Student: The target is the ATP-dependent Clp protease adaptor protein ClpS: MPKSIYTVDLVNNPKTVEWEDVDVLTATDDPFSLIVWNDEVNTFEWVIETLMEVCGQTQEQAEQCAMIIHTKGKYAVKRGSYDELKPQCDAITDRGIGATIEILSES

The starting binder is this nanobody: QVQLQESGGGLVQAGGSLRLSCTTSGFTVSSYNLSWFRQAPGEEREFVGAIGMFIGATYYADSVKGRFTISRDNAKNTFYLQMNSLKTEDTAVYYCAARSRPYPYLDRPEDYDYWGQGTQVTVSS

How do they fit together?

Tutor: Every structure and binding outcome here is predicted, not measured. Numbering runs sequentially along each chain, without an antibody scheme. In the binder's CDR2 loop, Phe54 rests against target Glu45, Ile48 and Gln59, and Ile55 against target Phe44 and Glu63. Binder Tyr59 contacts target Tyr6, Val8 and Thr43 and hydrogen-bonds to Glu45 and the Phe44 backbone. In CDR3, Pro102 meets target Glu45, Trp46 and Glu49, Pro104 lies on Trp46, and Leu106 reaches Tyr6 and Thr43. Framework residues Phe47 and Lys65 touch target Tyr6 and Thr7, respectively. Each step is compared with the parent sequence, the best design so far.

Student: What does P104K do in CDR3?

Tutor: It is predicted to diminish binding sharply. Pro104 lies against target Trp46, whereas the lysine variant has no reliable pose. A flexible, charged chain is probably a poor substitute for a ring that both stiffens the loop and fits against an aromatic surface.

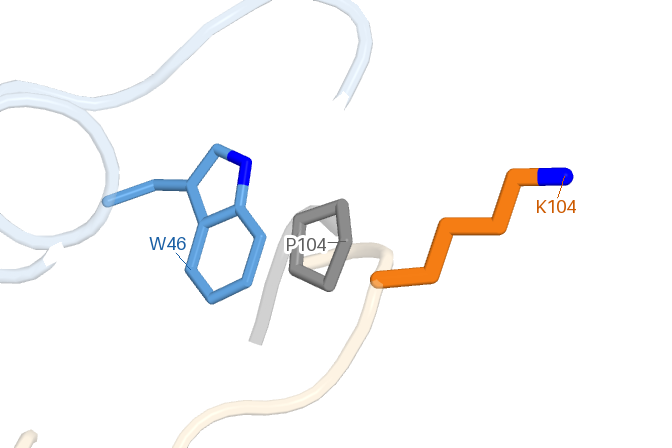
P104K is overlaid on the parent pose near target Trp46, with the old side chain gray, the new one orange and target residues blue. These views use one predicted model apiece and draw its polar contacts as dashes; some don't hold up in repeat predictions, and the text doesn't count them.

Student: And D107W, farther along that loop?

Tutor: This mutation is expected to reduce affinity greatly. Binder Asp107 only grazes target Tyr6, yet with tryptophan the complex becomes uncertain. So slight a contact explains little, though the bulk or lost charge might disturb CDR3.

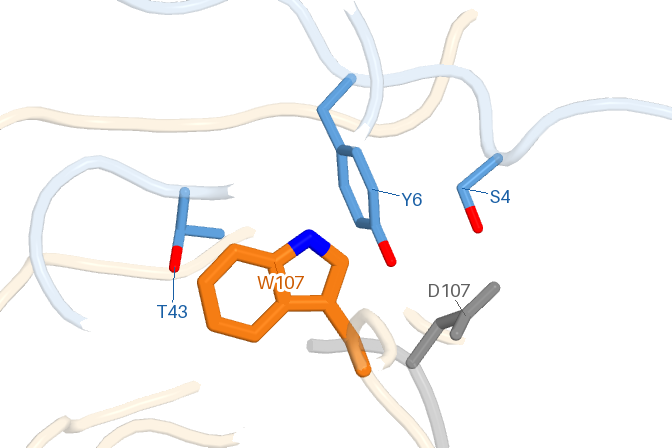
D107W is placed on the parent pose beside target Ser4, Tyr6 and Thr43.

Student: What about T58F in CDR2?

Tutor: Predicted binding is essentially unchanged. Binder Thr58 skims target Thr7, Val8 and Asp9, while Phe58 forms a backbone-to-backbone hydrogen bond with Asp9. Elsewhere, binder Tyr103 gains a backbone hydrogen bond to target Thr43, and Tyr105 meets target Val41. Extra contacts need not bring an advantage, and the parent sequence stays.

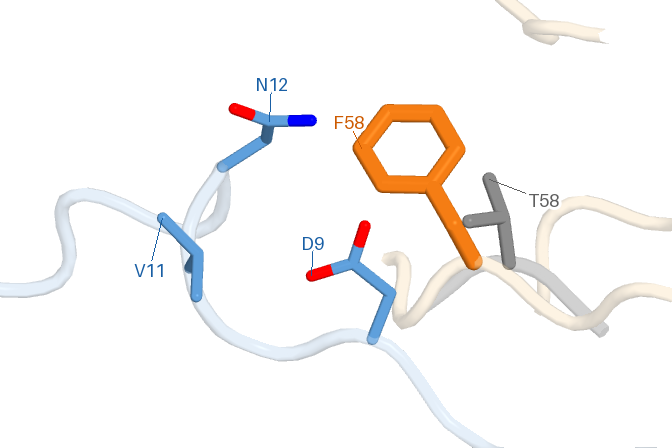
T58F appears with target Asp9, Val11 and Asn12.

Student: How does P104L fare?

Tutor: Leucine is expected to reduce affinity steeply. Although hydrophobic, it gives no dependable pose in place of proline's contact with target Trp46. Taken with lysine, this suggests that the position needs proline's shape or backbone restraint.

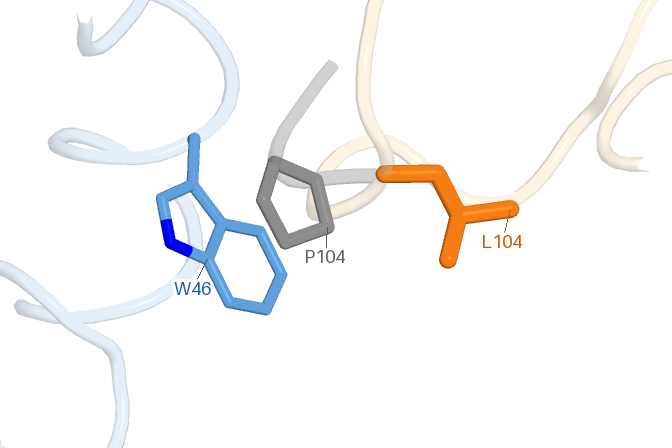
P104L is superimposed on the parent pose next to target Trp46.

Student: What happens with M53R in CDR2?

Tutor: It is predicted to diminish binding. Binder Met53 lightly brushes target Glu45. Arginine could in principle pair with that acid, but no trustworthy complex emerges. Opposite charges also need suitable geometry, which may be missing here.

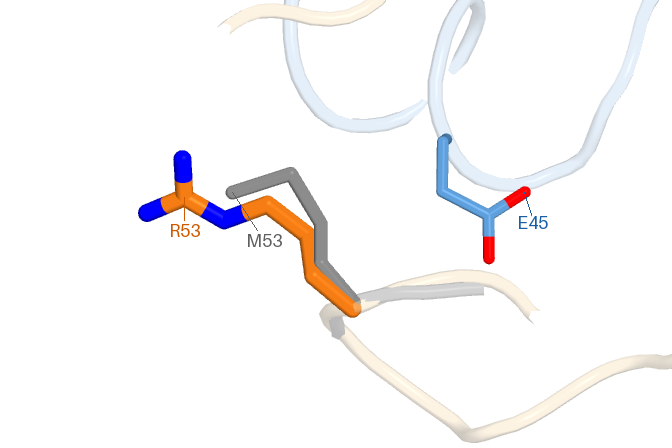
M53R is shown beside target Glu45.

Student: And L106V in CDR3?

Tutor: This step is expected to enhance affinity. Leu106 contacts target Tyr6 and Thr43, with a backbone hydrogen bond to Tyr6, while valine keeps only a glancing contact with Thr43. However, binder Tyr103 and Pro104 both gain backbone hydrogen bonds to Thr43. The shorter side chain may let the neighboring backbone settle against that target loop. L106V enters the parent sequence.

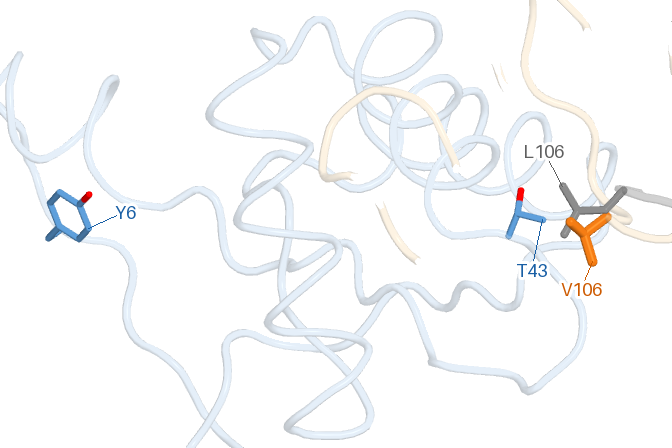
L106V is drawn with target Tyr6 and Thr43.

Student: What does Y103R do on that background?

Tutor: It is predicted to diminish binding severely. Binder Tyr103 has its backbone hydrogen bond to target Thr43, but the arginine variant cannot be placed with confidence. Arginine has the same backbone atoms, so that bond alone does not explain the loss.

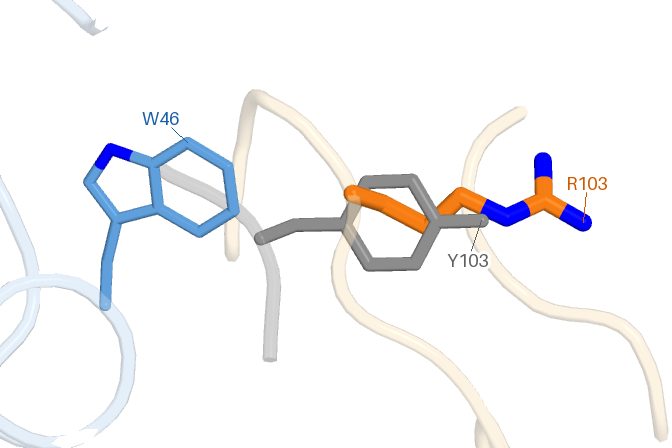
Y103R is overlaid on the parent pose near target Trp46.

Student: How about G52L in CDR2?

Tutor: That is expected to reduce affinity by a wide margin. Binder Gly52 scarcely reaches target Glu45, and leucine leaves the pose unresolved. Glycine fits tight spaces and unusual backbone angles, either of which could matter here.

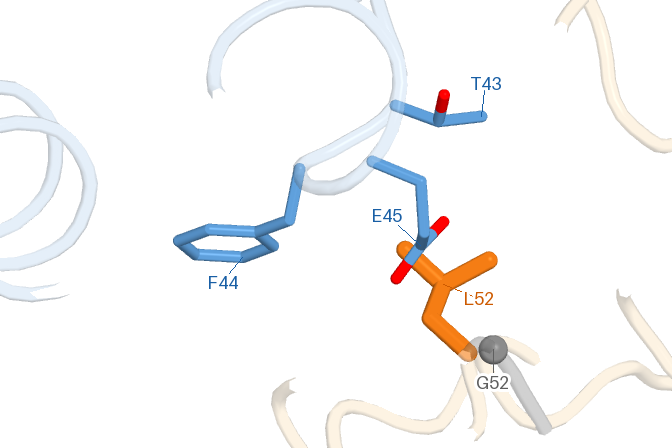
G52L is set on the parent pose with target Thr43, Phe44 and Glu45.

Student: What comes of P104L/Y105G?

Tutor: Together they are predicted to diminish binding greatly. In the parent, Pro104 lies on target Trp46 and bonds to the Thr43 backbone, while Tyr105 leans on target Val41. The variant has no convincing pose. P104L may suffice to explain this, given its earlier result, but glycine's share is not isolated.

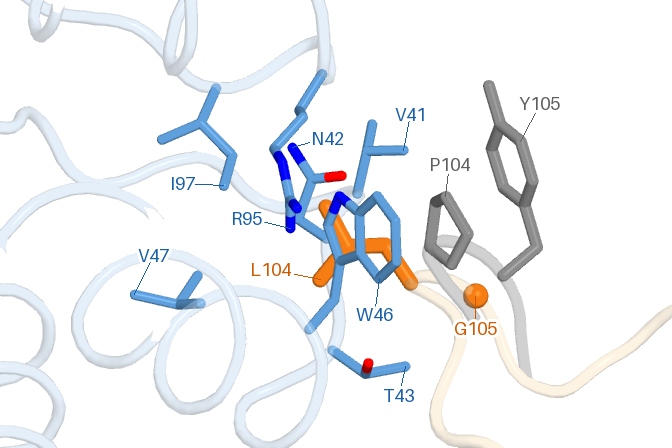
P104L/Y105G is laid onto the parent pose, with target residues including Val41, Thr43 and Trp46.

Student: And Y105T by itself?

Tutor: Threonine is predicted to boost binding. It gives up tyrosine's contact with target Val41 and only grazes Thr43, while the binder shifts its pose. The local contacts do not explain the gain, though a smaller residue might let CDR3 sit more comfortably. The parent sequence now carries Y105T/L106V.

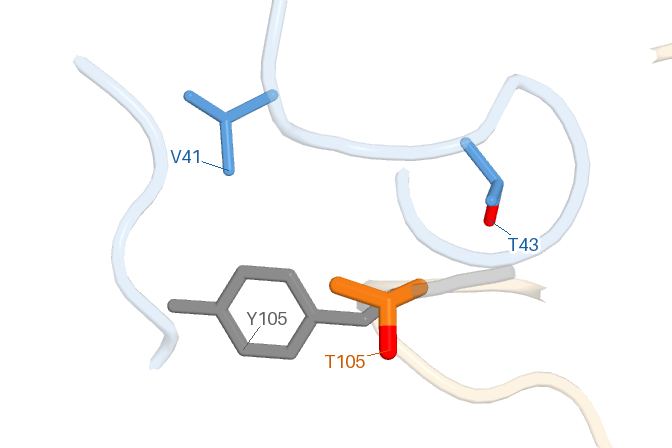
Y105T appears alongside target Val41 and Thr43.

Student: What is the effect of Y103V?

Tutor: It is expected to reduce affinity. Valine keeps the backbone hydrogen bond to target Thr43, the pose shifts, and binder Arg101 gains a salt bridge to target Glu49. Those contacts do not account for the decline, so a new salt bridge is not enough to judge a design by.

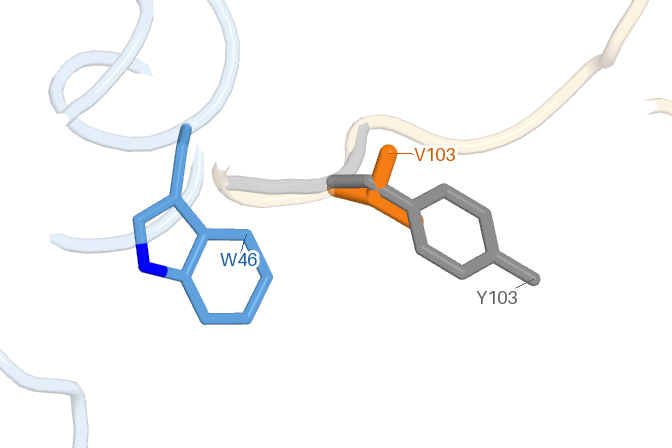
Y103V is shown near target Trp46.

Student: What about N33D/Y103R, spanning CDR1 and CDR3?

Tutor: The pair is expected to enhance affinity, and both join the parent sequence. Arg103 retains the backbone hydrogen bond to target Thr43. Binder Asn33 hardly touches target Glu45, and Asp33 puts a like charge near it, which is normally unfavorable. These contacts offer no clear reason for the gain. Since the earlier Y103R step had neither Asp33 nor Thr105, arginine's effect may depend on its surroundings, and neither mutation can take sole credit.

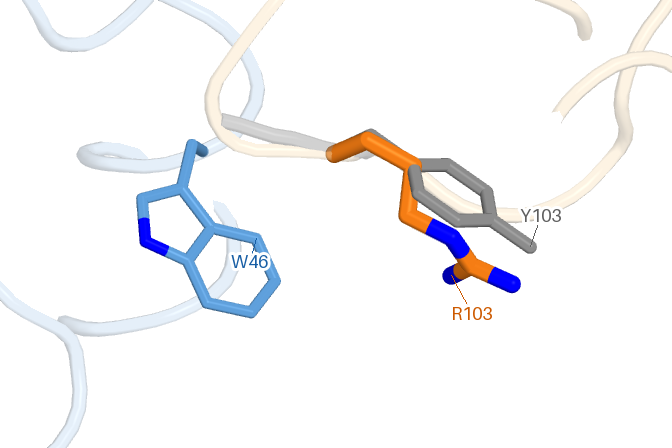
Y103R is seen near target Trp46, with the previous binder laid onto the new pose.

Student: How does P102H in CDR3 turn out?

Tutor: Histidine is predicted to diminish binding drastically. Pro102 nestles against Glu45, Trp46 and Glu49 on a target helix, and its replacement leaves no reliable complex. A larger, polar ring probably fits that surface poorly, and it also frees the backbone.

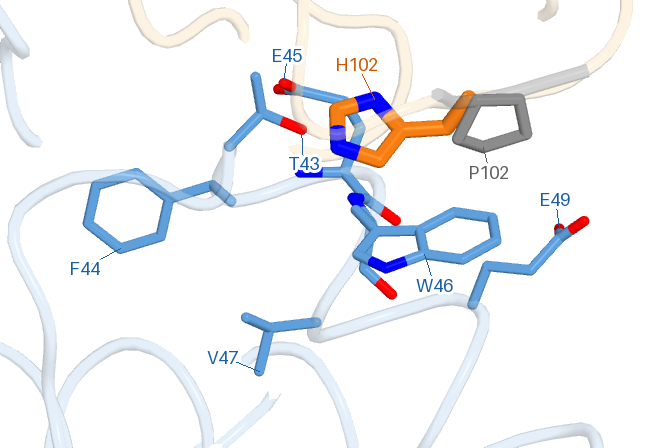
P102H is overlaid on the parent pose among target residues including Glu45, Trp46 and Glu49.

Student: And Y59H/P102I?

Tutor: This combination is expected to reduce affinity substantially. Binder Tyr59 rests on target Thr43 and Glu45 and hydrogen-bonds to Glu45 and the Phe44 backbone, while Pro102 sits on the same helix. The variant's placement is uncertain. Histidine may be too short for those bonds, and isoleucine lacks proline's restraint, but their effects cannot be separated.

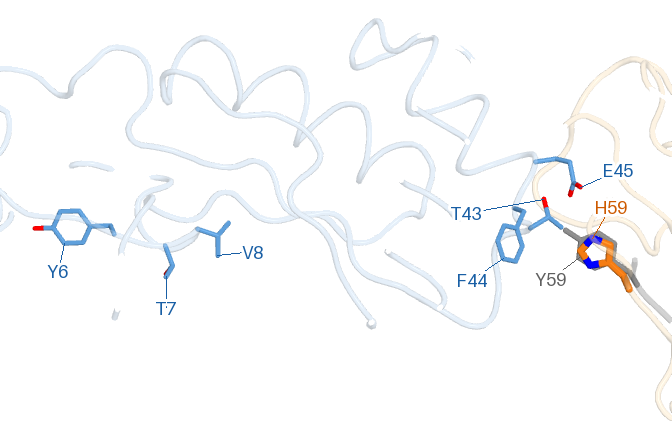
Y59H is drawn with target residues including Thr43, Phe44 and Glu45.

Student: What does G52K/I55W do to CDR2?

Tutor: It is predicted to diminish binding heavily. Binder Gly52 lies just within reach of target Glu45, and Ile55 fits against target Phe44 and Glu63. With both enlarged, no credible pose remains. Crowding at position 52 would agree with G52L, although tryptophan could also contribute.

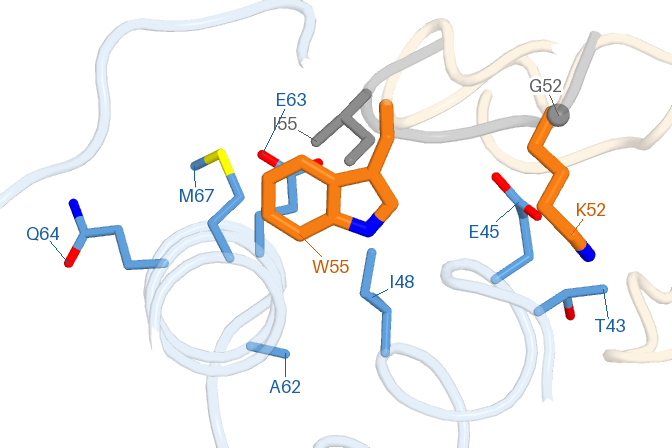
G52K/I55W is placed on the parent pose near target residues including Glu45, Ile48, Glu63 and Met67.

Student: What about A57P in the same loop?

Tutor: Proline here is expected to reduce affinity sharply. Ala57 contacts target Phe44, and Pro57 keeps that contact and adds Glu45, but binder Phe54 loses touch with target Met52. Proline may bend CDR2 enough to spoil its fit elsewhere.

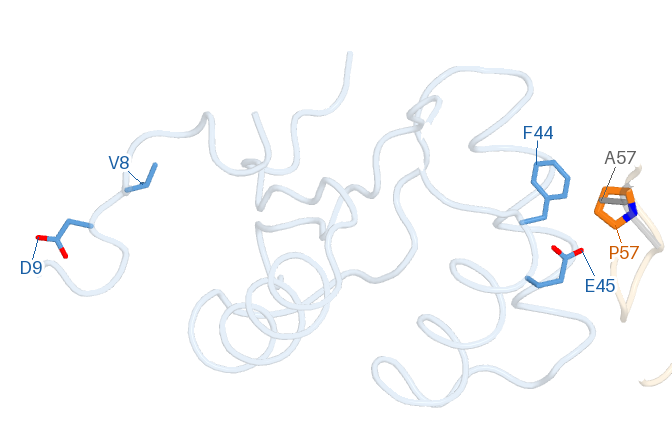
A57P appears with target Val8, Asp9, Phe44 and Glu45.

Student: Which design ranks highest overall?

Tutor: The one carrying N33D/Y103R/Y105T/L106V, a set predicted to boost binding greatly over the start. Its sequence is: QVQLQESGGGLVQAGGSLRLSCTTSGFTVSSYDLSWFRQAPGEEREFVGAIGMFIGATYYADSVKGRFTISRDNAKNTFYLQMNSLKTEDTAVYYCAARSRPRPTVDRPEDYDYWGQGTQVTVSS

Its interface is modelled with confidence and centers on target Thr43 and the helical surface that includes Phe44, Glu45, Trp46, Glu49 and Glu63.

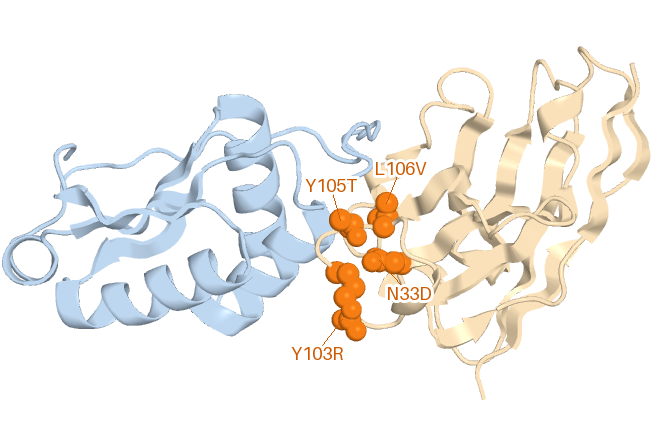
The whole final complex shows the target in pale blue and the binder in pale orange, with side chains that differ from the start as orange spheres.

Student: So what does this target want from a binder?

Tutor: The predictions favor hydrophobic and aromatic CDR2 side chains against the target's helices. Binder Phe54 spans Glu45, Ile48, Met52, Gln59 and Glu63, binder Ile55 and Ala57 cover Phe44, and binder Met53 lies along Glu45. Binder Tyr59 adds hydrogen bonds to Glu45 and the Phe44 backbone.

In CDR3, they favor prolines at 102 and 104 against target Trp46, backbone hydrogen bonds from 103 and 104 to target Thr43, and smaller residues, threonine and valine, at 105 and 106. Binder Arg101 forms salt bridges with target Glu49 and Glu53, though no step tests it directly. Binder Asp33 and Arg103 are supported only as a pair on this background.

The predictions argue against replacing either of those prolines, enlarging binder Gly52, or introducing arginine at 53, proline at 57, valine at 103 or tryptophan at 107. They appear to favor preserving the shape of both loops over simply adding contacts or positive charge against this acidic surface.